User: How can a small protein grip a helical surface that mixes greasy side chains with charged ones, many of them arginines? The target is a DUF2508 family protein from an unclassified Acutalibacter, and I have a 92-residue minibinder.

Target: MTDSQIYQNYQAAFDYRAMAREAAREREILQGRLRARKREGPKSPDKEQVWLQENRILYSMYLEQRANEIAFSRRAGWREKRGAI

Starting binder: SDDEKLKVLRKLAMIIIIVGNQEDSEFADLTIEEFLKMSKKQKIKLADKLLKIAKKLLKKAKKNGDEDEIEDAEIIYENTVETVKALKEALA

Structure prediction before any mutation:
């Protein structure tokens, strides 16, 4: 592996770690939104179904950011391993 | 509908990534493309294993007592239950 290829792998790893950190930050924001919504509850009994549906959307967005965090962290590790060789 | 089936597959792919990141998981490198090639019986077996792992992670988080870890595991478990149920209905 050439020196240029080693540098490119380390740069790619840095970029993936930045993407993982961004996903983690977005996940934490969603967690805070979910906590605030749970404390407040639905605005009225007739709004409970909308409130539940909105919570499910946030749960799905949380799942997506959690998966991204893991996937980008794994890709960064793969690039660092290739770069270190 | 096709749109709903796509949403289930997307959630399943995310669950495979999250749950498959566990030590000793046989599904750590499994892709959604590989999942789609599986037989109906293999898909159901995988779904049941994912649910067991997600439940184990929730029990571990509760034992550790960290509220952030517990909340994370609860969200993942609830999504897994819903996704596995939707998958089994789609395969029925």
């Amino acid at each position: 592996m050439t020196d240029s290829q080693i540098y490119q792998n380390y740069q790619a790893a840095f970029d993936y770690r930045a993407m993982a950190r961004e996903a983690a930050r977005e996940r934490e924001i969603l967690q805070g939104r979910l906590r605030a919504r749970k404390r407040e509850g639905p605005k009225s009994p007739d709004k409970e179904q909308v409130w539940l549906q909105e919570n499910r959307i946030l749960y799905s967005m949380y799942l997506e950011q959690r998966a991204n965090e893991i996937a980008f962290s794994r890709r960064a590790g793969w690039r660092e391993k290739r770069g270190a060789i | 509908s096709d749109d709903e089936k796509l949403k289930v597959l997307r959630k399943l792919a995310m669950i495979i990534i999250i749950v498959g990141n566990q030590e000793d998981s046989e599904f750590a490198d499994l892709t959604i493309e590989e999942f789609l090639k599986m037989s109906k019986k293999q898909k159901i077996k995988l779904a049941d294993k994912l649910l067991k792992i997600a439940k184990k992670l929730l029990k571990k988080a509760k034992k550790n007592g960290d509220e952030d870890e517990i909340e994370d595991a609860e969200i993942i478990y609830e999504n897994t239950v819903e996704t596995v149920k939707a998958l089994k209905e789609a395969l029925a």

Advisor: It has to cover the nonpolar groups while leaving charges either paired or in water. Initially, the binder's first helix lies across target L63, A67 and I70, while acids on a loop and the fourth helix meet target arginines. All structures and binding effects here are computed, not measured. Each trial is compared with the baseline, the best design so far.

User: Are K to I at position 11 and D to I at position 72 of the binder likely to harm binding?

Advisor: Yes, the predicted harm is large. Binder K11 rests against target L63, while D72 hydrogen-bonds to target Y62 and forms a salt bridge with R66. Isoleucine can make neither polar bond, a plausible cause, but the variant has no reliable placement to inspect.

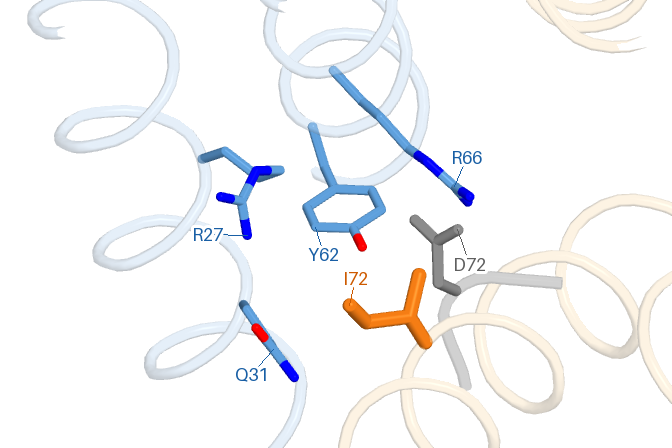
D to I at position 72 near target Y62 and R66, with the old side chain gray, the new one orange and target residues blue. Dashes in these pictures mark polar contacts in a single prediction; some don't hold up in repeat predictions, and the text doesn't count them.

User: Would you expect I to M at position 17 and I to F at position 18 to loosen the binder's hold?

Advisor: Yes, the predicted hold is far looser. These first-helix isoleucines cover target A67 and I70, with I18 also reaching L63 and R66. The replacements stay nonpolar, so shape may be the problem, though the model finds no convincing complex.

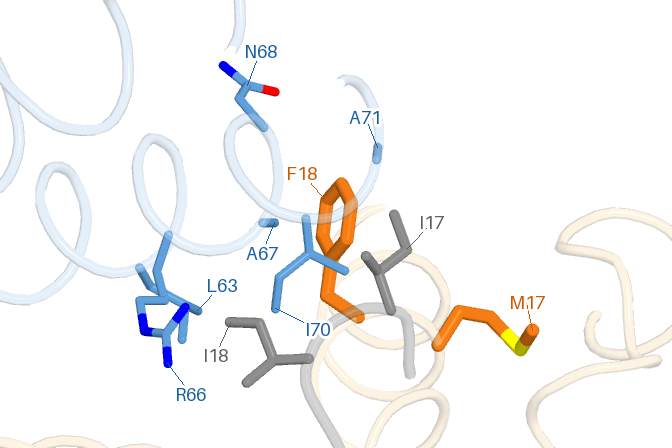
I to M at position 17 and I to F at position 18, overlaid on the baseline near target L63, A67 and I70.

User: Do I to Y at position 17 and D to E at position 72 compromise binding?

Advisor: Yes, predicted binding is weaker. Binder Y17 only grazes target I70, A71 and R74, where isoleucine sat against A67 and I70. E72 keeps the bonds to target Y62 and R66. Binder I75 gains target L63, but K11 and I15 leave it, suggesting a poorly seated first helix.

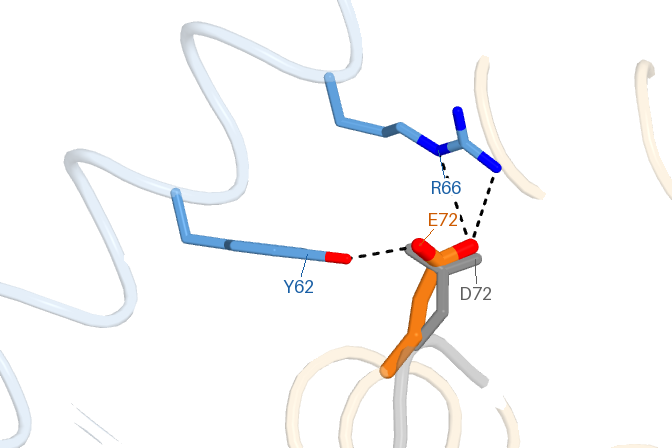
D to E at position 72, beside target Y62 and R66.

User: If N to Q at position 21 and D to E at position 29 were the only differences, would binding stay the same?

Advisor: Yes, about the same in the prediction. Binder N21 only brushes target R74, whereas the longer Q21 settles against I70. In the loop, E29 loses the aspartate's salt bridge to target R74. Gain and loss may cancel, and the starting design remains the baseline.

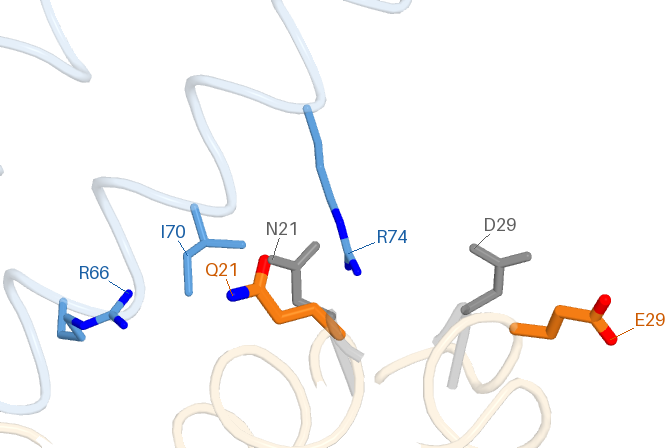
N to Q at position 21 and D to E at position 29, near target I70 and R74.

User: How would E to R at position 71 and N to D at position 79 change the interaction?

Advisor: They are predicted to weaken it greatly. On the fourth helix, binder E71 bonds with target Q31 and R35, and N79 touches target L63. A positive charge facing arginine, or an acid against leucine, could be costly, but no dependable structure emerges to tell.

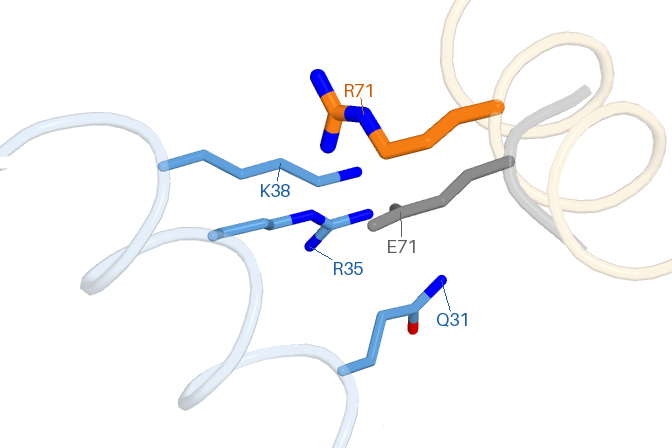
E to R at position 71, overlaid on the baseline near target Q31, R35 and K38.

User: I need a binder at least as good as the baseline. Does M to Y at position 14 clear that bar?

Advisor: Yes, it is predicted to surpass it. Binder Y14 lies against target L63, E64 and A67, just as methionine did. The contacts alone don't explain the gain, though a ring with a polar tip may suit this partly greasy, partly charged spot. Y14 enters the baseline.

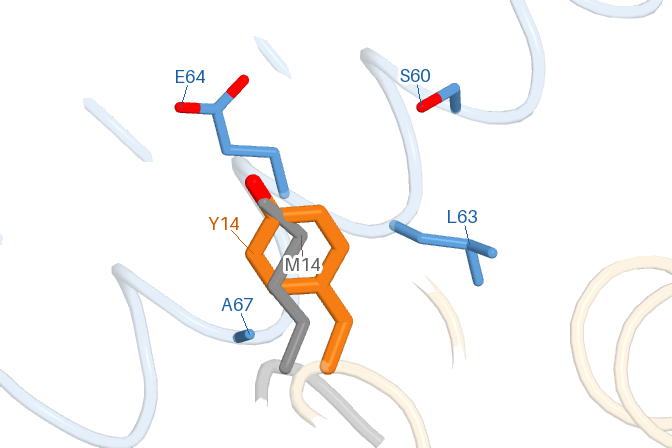
M to Y at position 14, beside target L63, E64 and A67.

User: Are D to V at position 72 and E to Y at position 82 likely to be harmful?

Advisor: Yes, severely so in the prediction. Binder D72 pairs with target R66, and E82 with target R56. Neutral replacements cannot form those salt bridges, which may be why no credible complex appears.

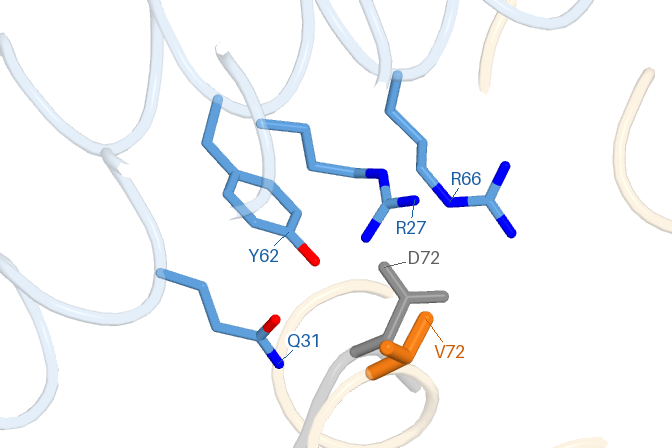
D to V at position 72, overlaid on the baseline near target Y62 and R66.

User: Would Y to G at position 14 and I to V at position 76 loosen the hold?

Advisor: Yes, the modelled hold loosens sharply, leaving no trustworthy arrangement. Glycine removes the ring covering target L63, E64 and A67 and tends to destabilize helices. Binder I76 hardly reaches target L63, but shortening it could affect the binder's own fold, so either mutation may contribute.

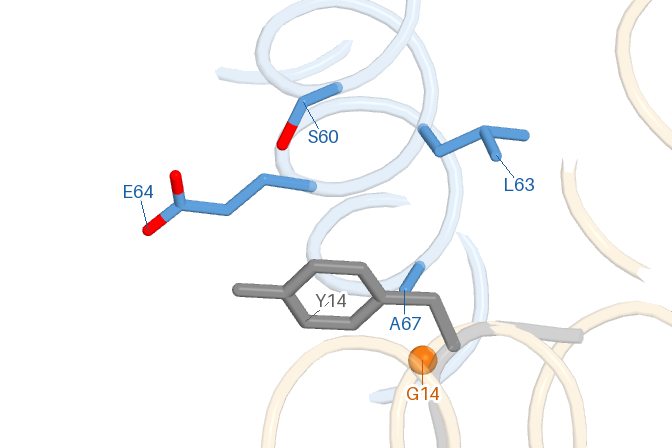
Y to G at position 14, beside target L63, E64 and A67.

User: Does N to D at position 64 of the binder compromise binding?

Advisor: Yes, it lowers predicted binding. Neither side chain at this third-helix position makes lasting contact with the target, yet binder A28 loses its backbone hydrogen bond to target R74. The added charge presumably acts indirectly.

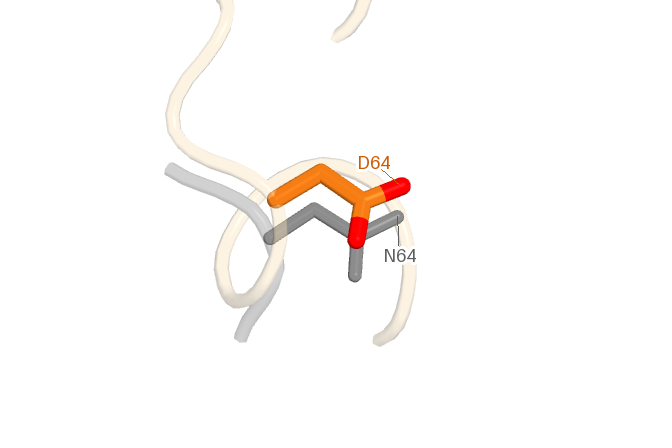
N to D at binder position 64, with no target residue close enough to draw.

User: With only E to R at position 71 and I to L at position 75, would binding remain the same?

Advisor: No, it is predicted to fall steeply, with no reliable placement. Binder E71 pairs with target R35, and I75 lies against target Y59 and Y62. This repeat of R71 points toward charge repulsion, although it again has a companion mutation.

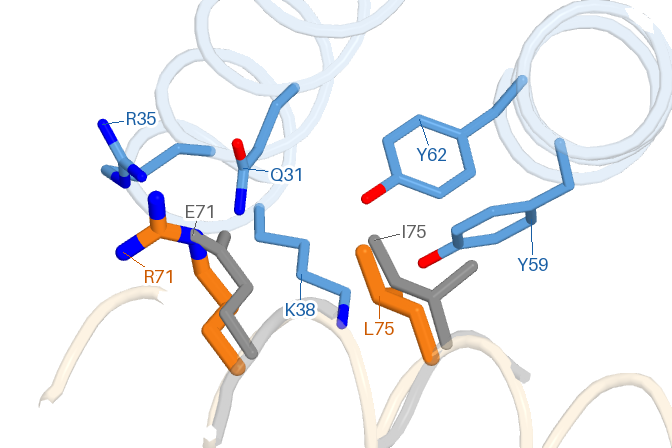
E to R at position 71 and I to L at position 75, overlaid on the baseline near target R35, Y59 and Y62.

User: How would Y to S at position 14 and I to M at position 75 change the interaction?

Advisor: They are predicted to strengthen it. Binder S14 keeps only target L63 from tyrosine's contacts, and M75 keeps target Y59 but leaves Y62. The binder shifts: its R10 pairs with target E64, I32 also meets E64, and D29 gains a backbone hydrogen bond to target R75. Meanwhile, binder D68 releases target Q31 and R35.

The smaller serine may permit this reseating, but neither mutation is tested alone. Both join the baseline.

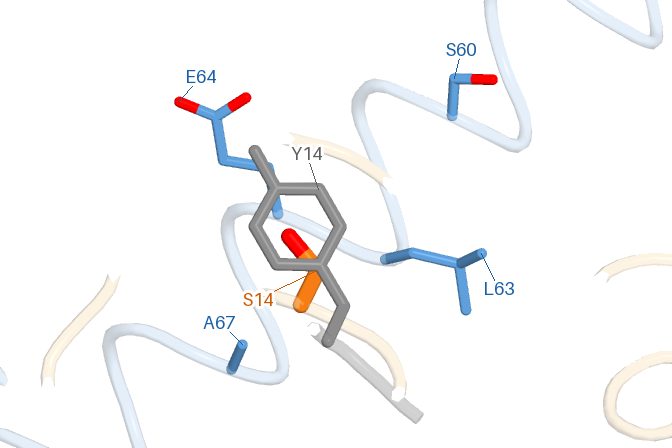
Y to S at position 14, beside target L63, E64 and A67.

User: Does N to Q at position 21, on its own, at least match this baseline?

Advisor: No, it is predicted to fall far short. Binder N21 now touches target I70 and hydrogen-bonds to R74. Glutamine does the same, but binder K11, I15 and D29 lose contacts with target S60, L63 and R75, respectively. Extra length, tolerated earlier alongside E29, may disturb the shifted fit.

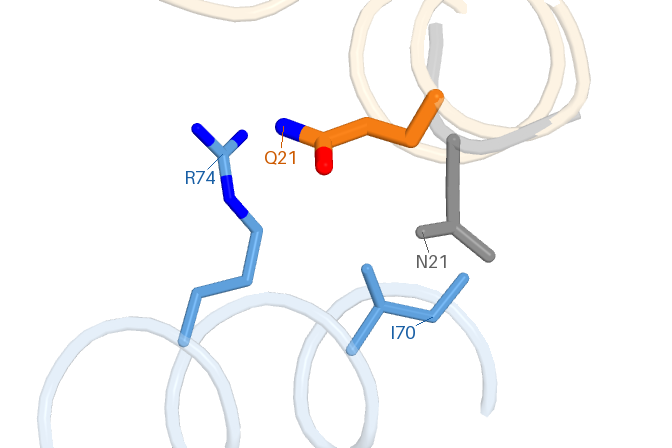
N to Q at position 21, beside target I70 and R74.

User: Are E to N at position 71 and E to R at position 82 likely to hurt binding?

Advisor: Yes, the computed damage is large. Binder E71 now pairs with target K38, a link that asparagine loses. At binder position 82, a salt bridge to target R56 becomes a close approach of positive charges. Lost attraction and added repulsion could both contribute.

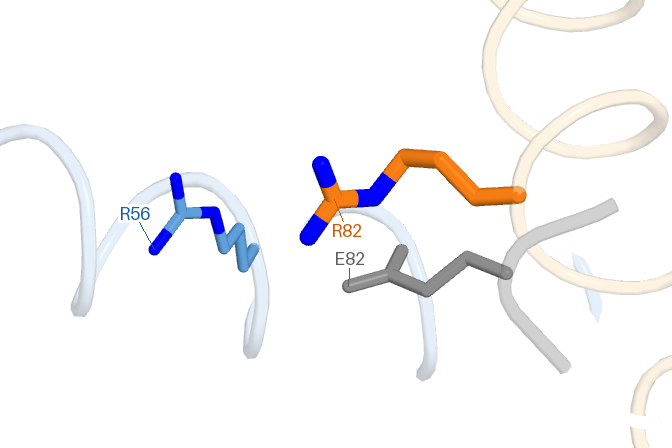
E to R at position 82, beside target R56.

User: Would you expect K to A at position 11 and T to S at position 31 to loosen the hold?

Advisor: Yes, greatly, according to the model. Binder K11 hydrogen-bonds to target S60 and leans on L63, while alanine reaches neither. Loop residue T31 only skims target A71, F72 and R75, and serine loses even that. Nearby binder D29 and E34 also release target R75, so the loop change may matter too.

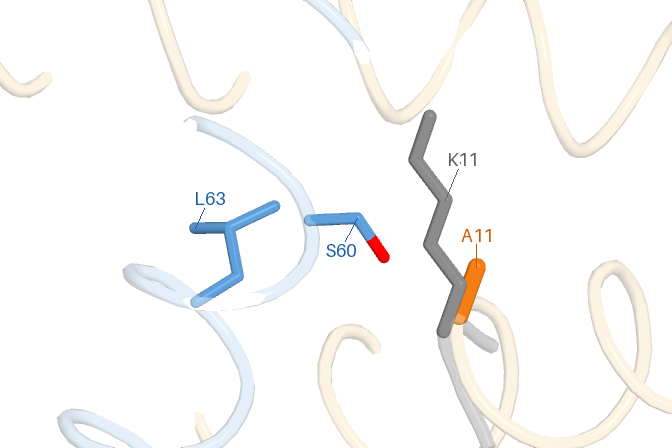
K to A at position 11, near target S60 and L63.

User: Do I to L at position 18 and I to N at position 32 compromise binding?

Advisor: Yes, predicted binding suffers badly. Binder L18 retains target L63, R66 and A67 but misses I70, and N32, on the second helix, loses isoleucine's contact with target E64. The binder moves, pulling R10 off target E64, and K11 and S14 off L63. Altered branching or added polarity could be responsible.

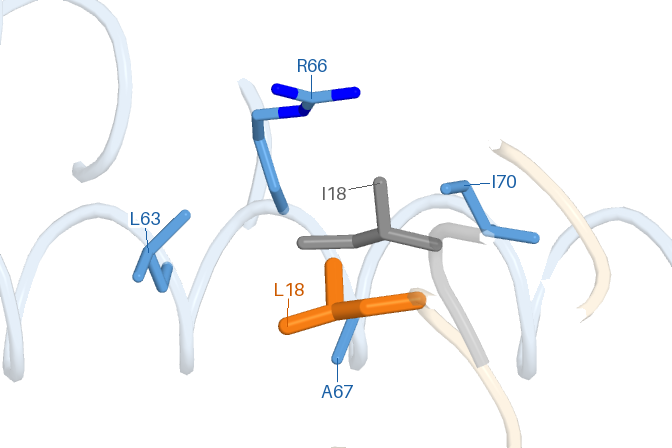
I to L at position 18, near target L63, R66, A67 and I70.

User: If D to E at position 72 were the only difference, would binding stay the same?

Advisor: No, it is expected to drop sharply. Despite its identical charge, binder E72 loses the salt bridge to target R66, and first-helix contacts with target L63 and I70 thin out. Glutamate kept that bridge in the earlier arrangement, so its extra length seems particularly awkward in this one.

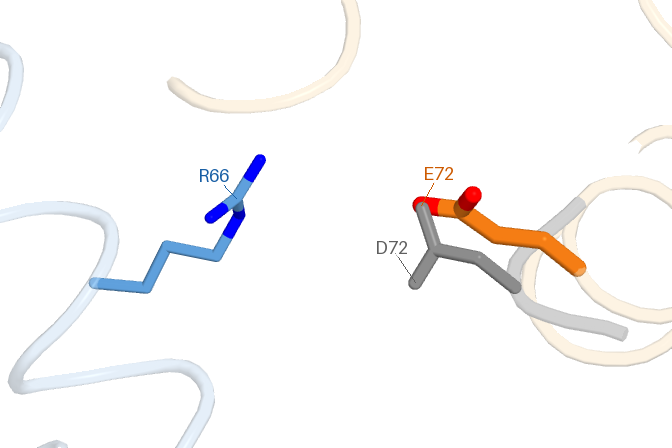
D to E at position 72, beside target R66.

User: How would I to Y at position 17 alone change the interaction?

Advisor: It is predicted to weaken it greatly, with no convincing complex. Binder I17 fits against target A67 and I70, where a broad ring may be hard to accommodate. That agrees with tyrosine's scant contact earlier, and here no second mutation shares the blame.

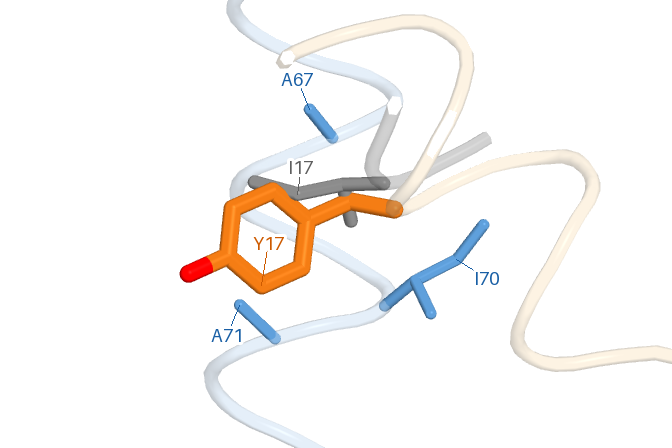
I to Y at position 17, near target A67, I70 and A71.

User: Do S to K at position 14 and N to K at position 21 give a binder at least as good as the baseline?

Advisor: No, predicted binding falls short. Binder K14 trades serine's contact with target L63 for a salt bridge to E64, while K21 loses target I70 and R74, perhaps repelled by the arginine. The binder sits differently, and the new bridge apparently cannot make up the loss.

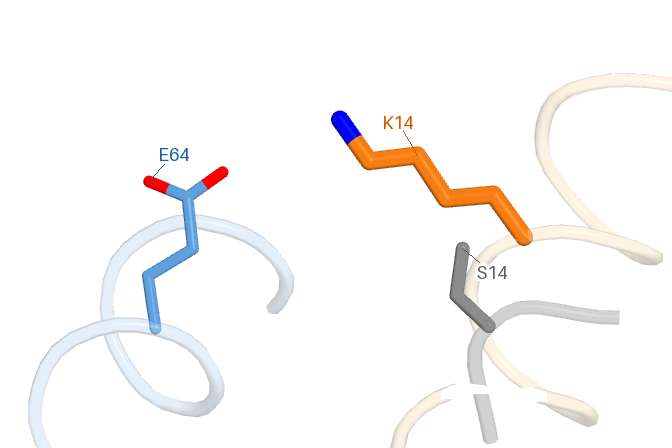
S to K at position 14 near target E64, with the baseline overlaid on the variant.

User: Is D to S at position 29 likely to be harmful?

Advisor: Yes, very harmful in the prediction. Binder D29 pairs with target R74, bonds through its backbone to R75 and touches W78. Serine keeps none of this, and fourth-helix bonds regained with target R35 and Y62 do not compensate. The acid appears to anchor the loop in this arrangement, although its bridge was expendable alongside Q21 in the starting design.

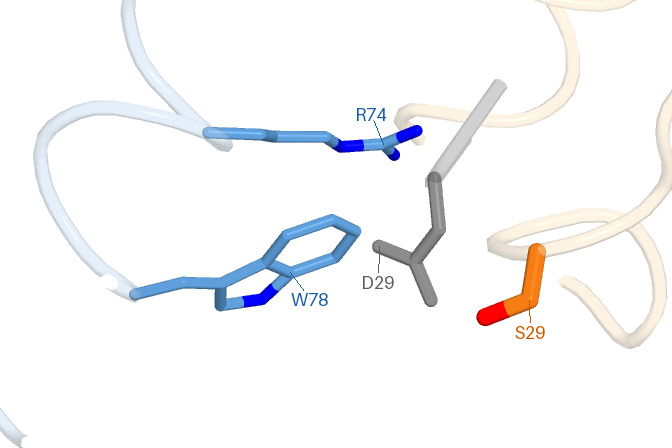
D to S at position 29, near target R74 and W78.

User: Which design comes out best overall?

Advisor: The one with M to S at position 14 and I to M at position 75. Its predicted binding is far better than the starting design's, and its interface is modelled with confidence.

Final binder: SDDEKLKVLRKLASIIIIVGNQEDSEFADLTIEEFLKMSKKQKIKLADKLLKIAKKLLKKAKKNGDEDEIEDAEMIYENTVETVKALKEALA

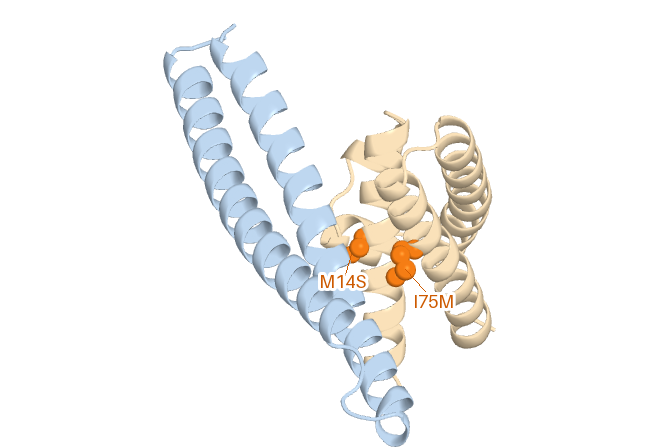
The whole final complex, with the target pale blue, the binder pale orange and the changed side chains as orange spheres.

User: So what does this target want from a binder?

Advisor: The predictions favor compact, branched nonpolar side chains over target L63, A67 and I70, supplied by binder I15, I17 and I18. Binder K11 and N21 border that patch with hydrogen bonds to target S60 and R74. Position 14 is more adaptable: tyrosine helps in the original arrangement, while serine, together with M75 against target Y59, accompanies a shift that brings binder R10 and I32 to target E64.

Around this center, the predictions favor acids facing the target's positive charges: binder D29 at R74, E34 at R75, E71 at K38, D72 at R66 and E82 at R56. The clearest things to avoid in this arrangement are tyrosine at binder position 17, serine at 29, and even slightly longer side chains at 21 and 72. Aspartate at binder position 64 is also unfavorable in the earlier design, and paired mutations argue, less directly, against removing or reversing the charges at 71 and 82.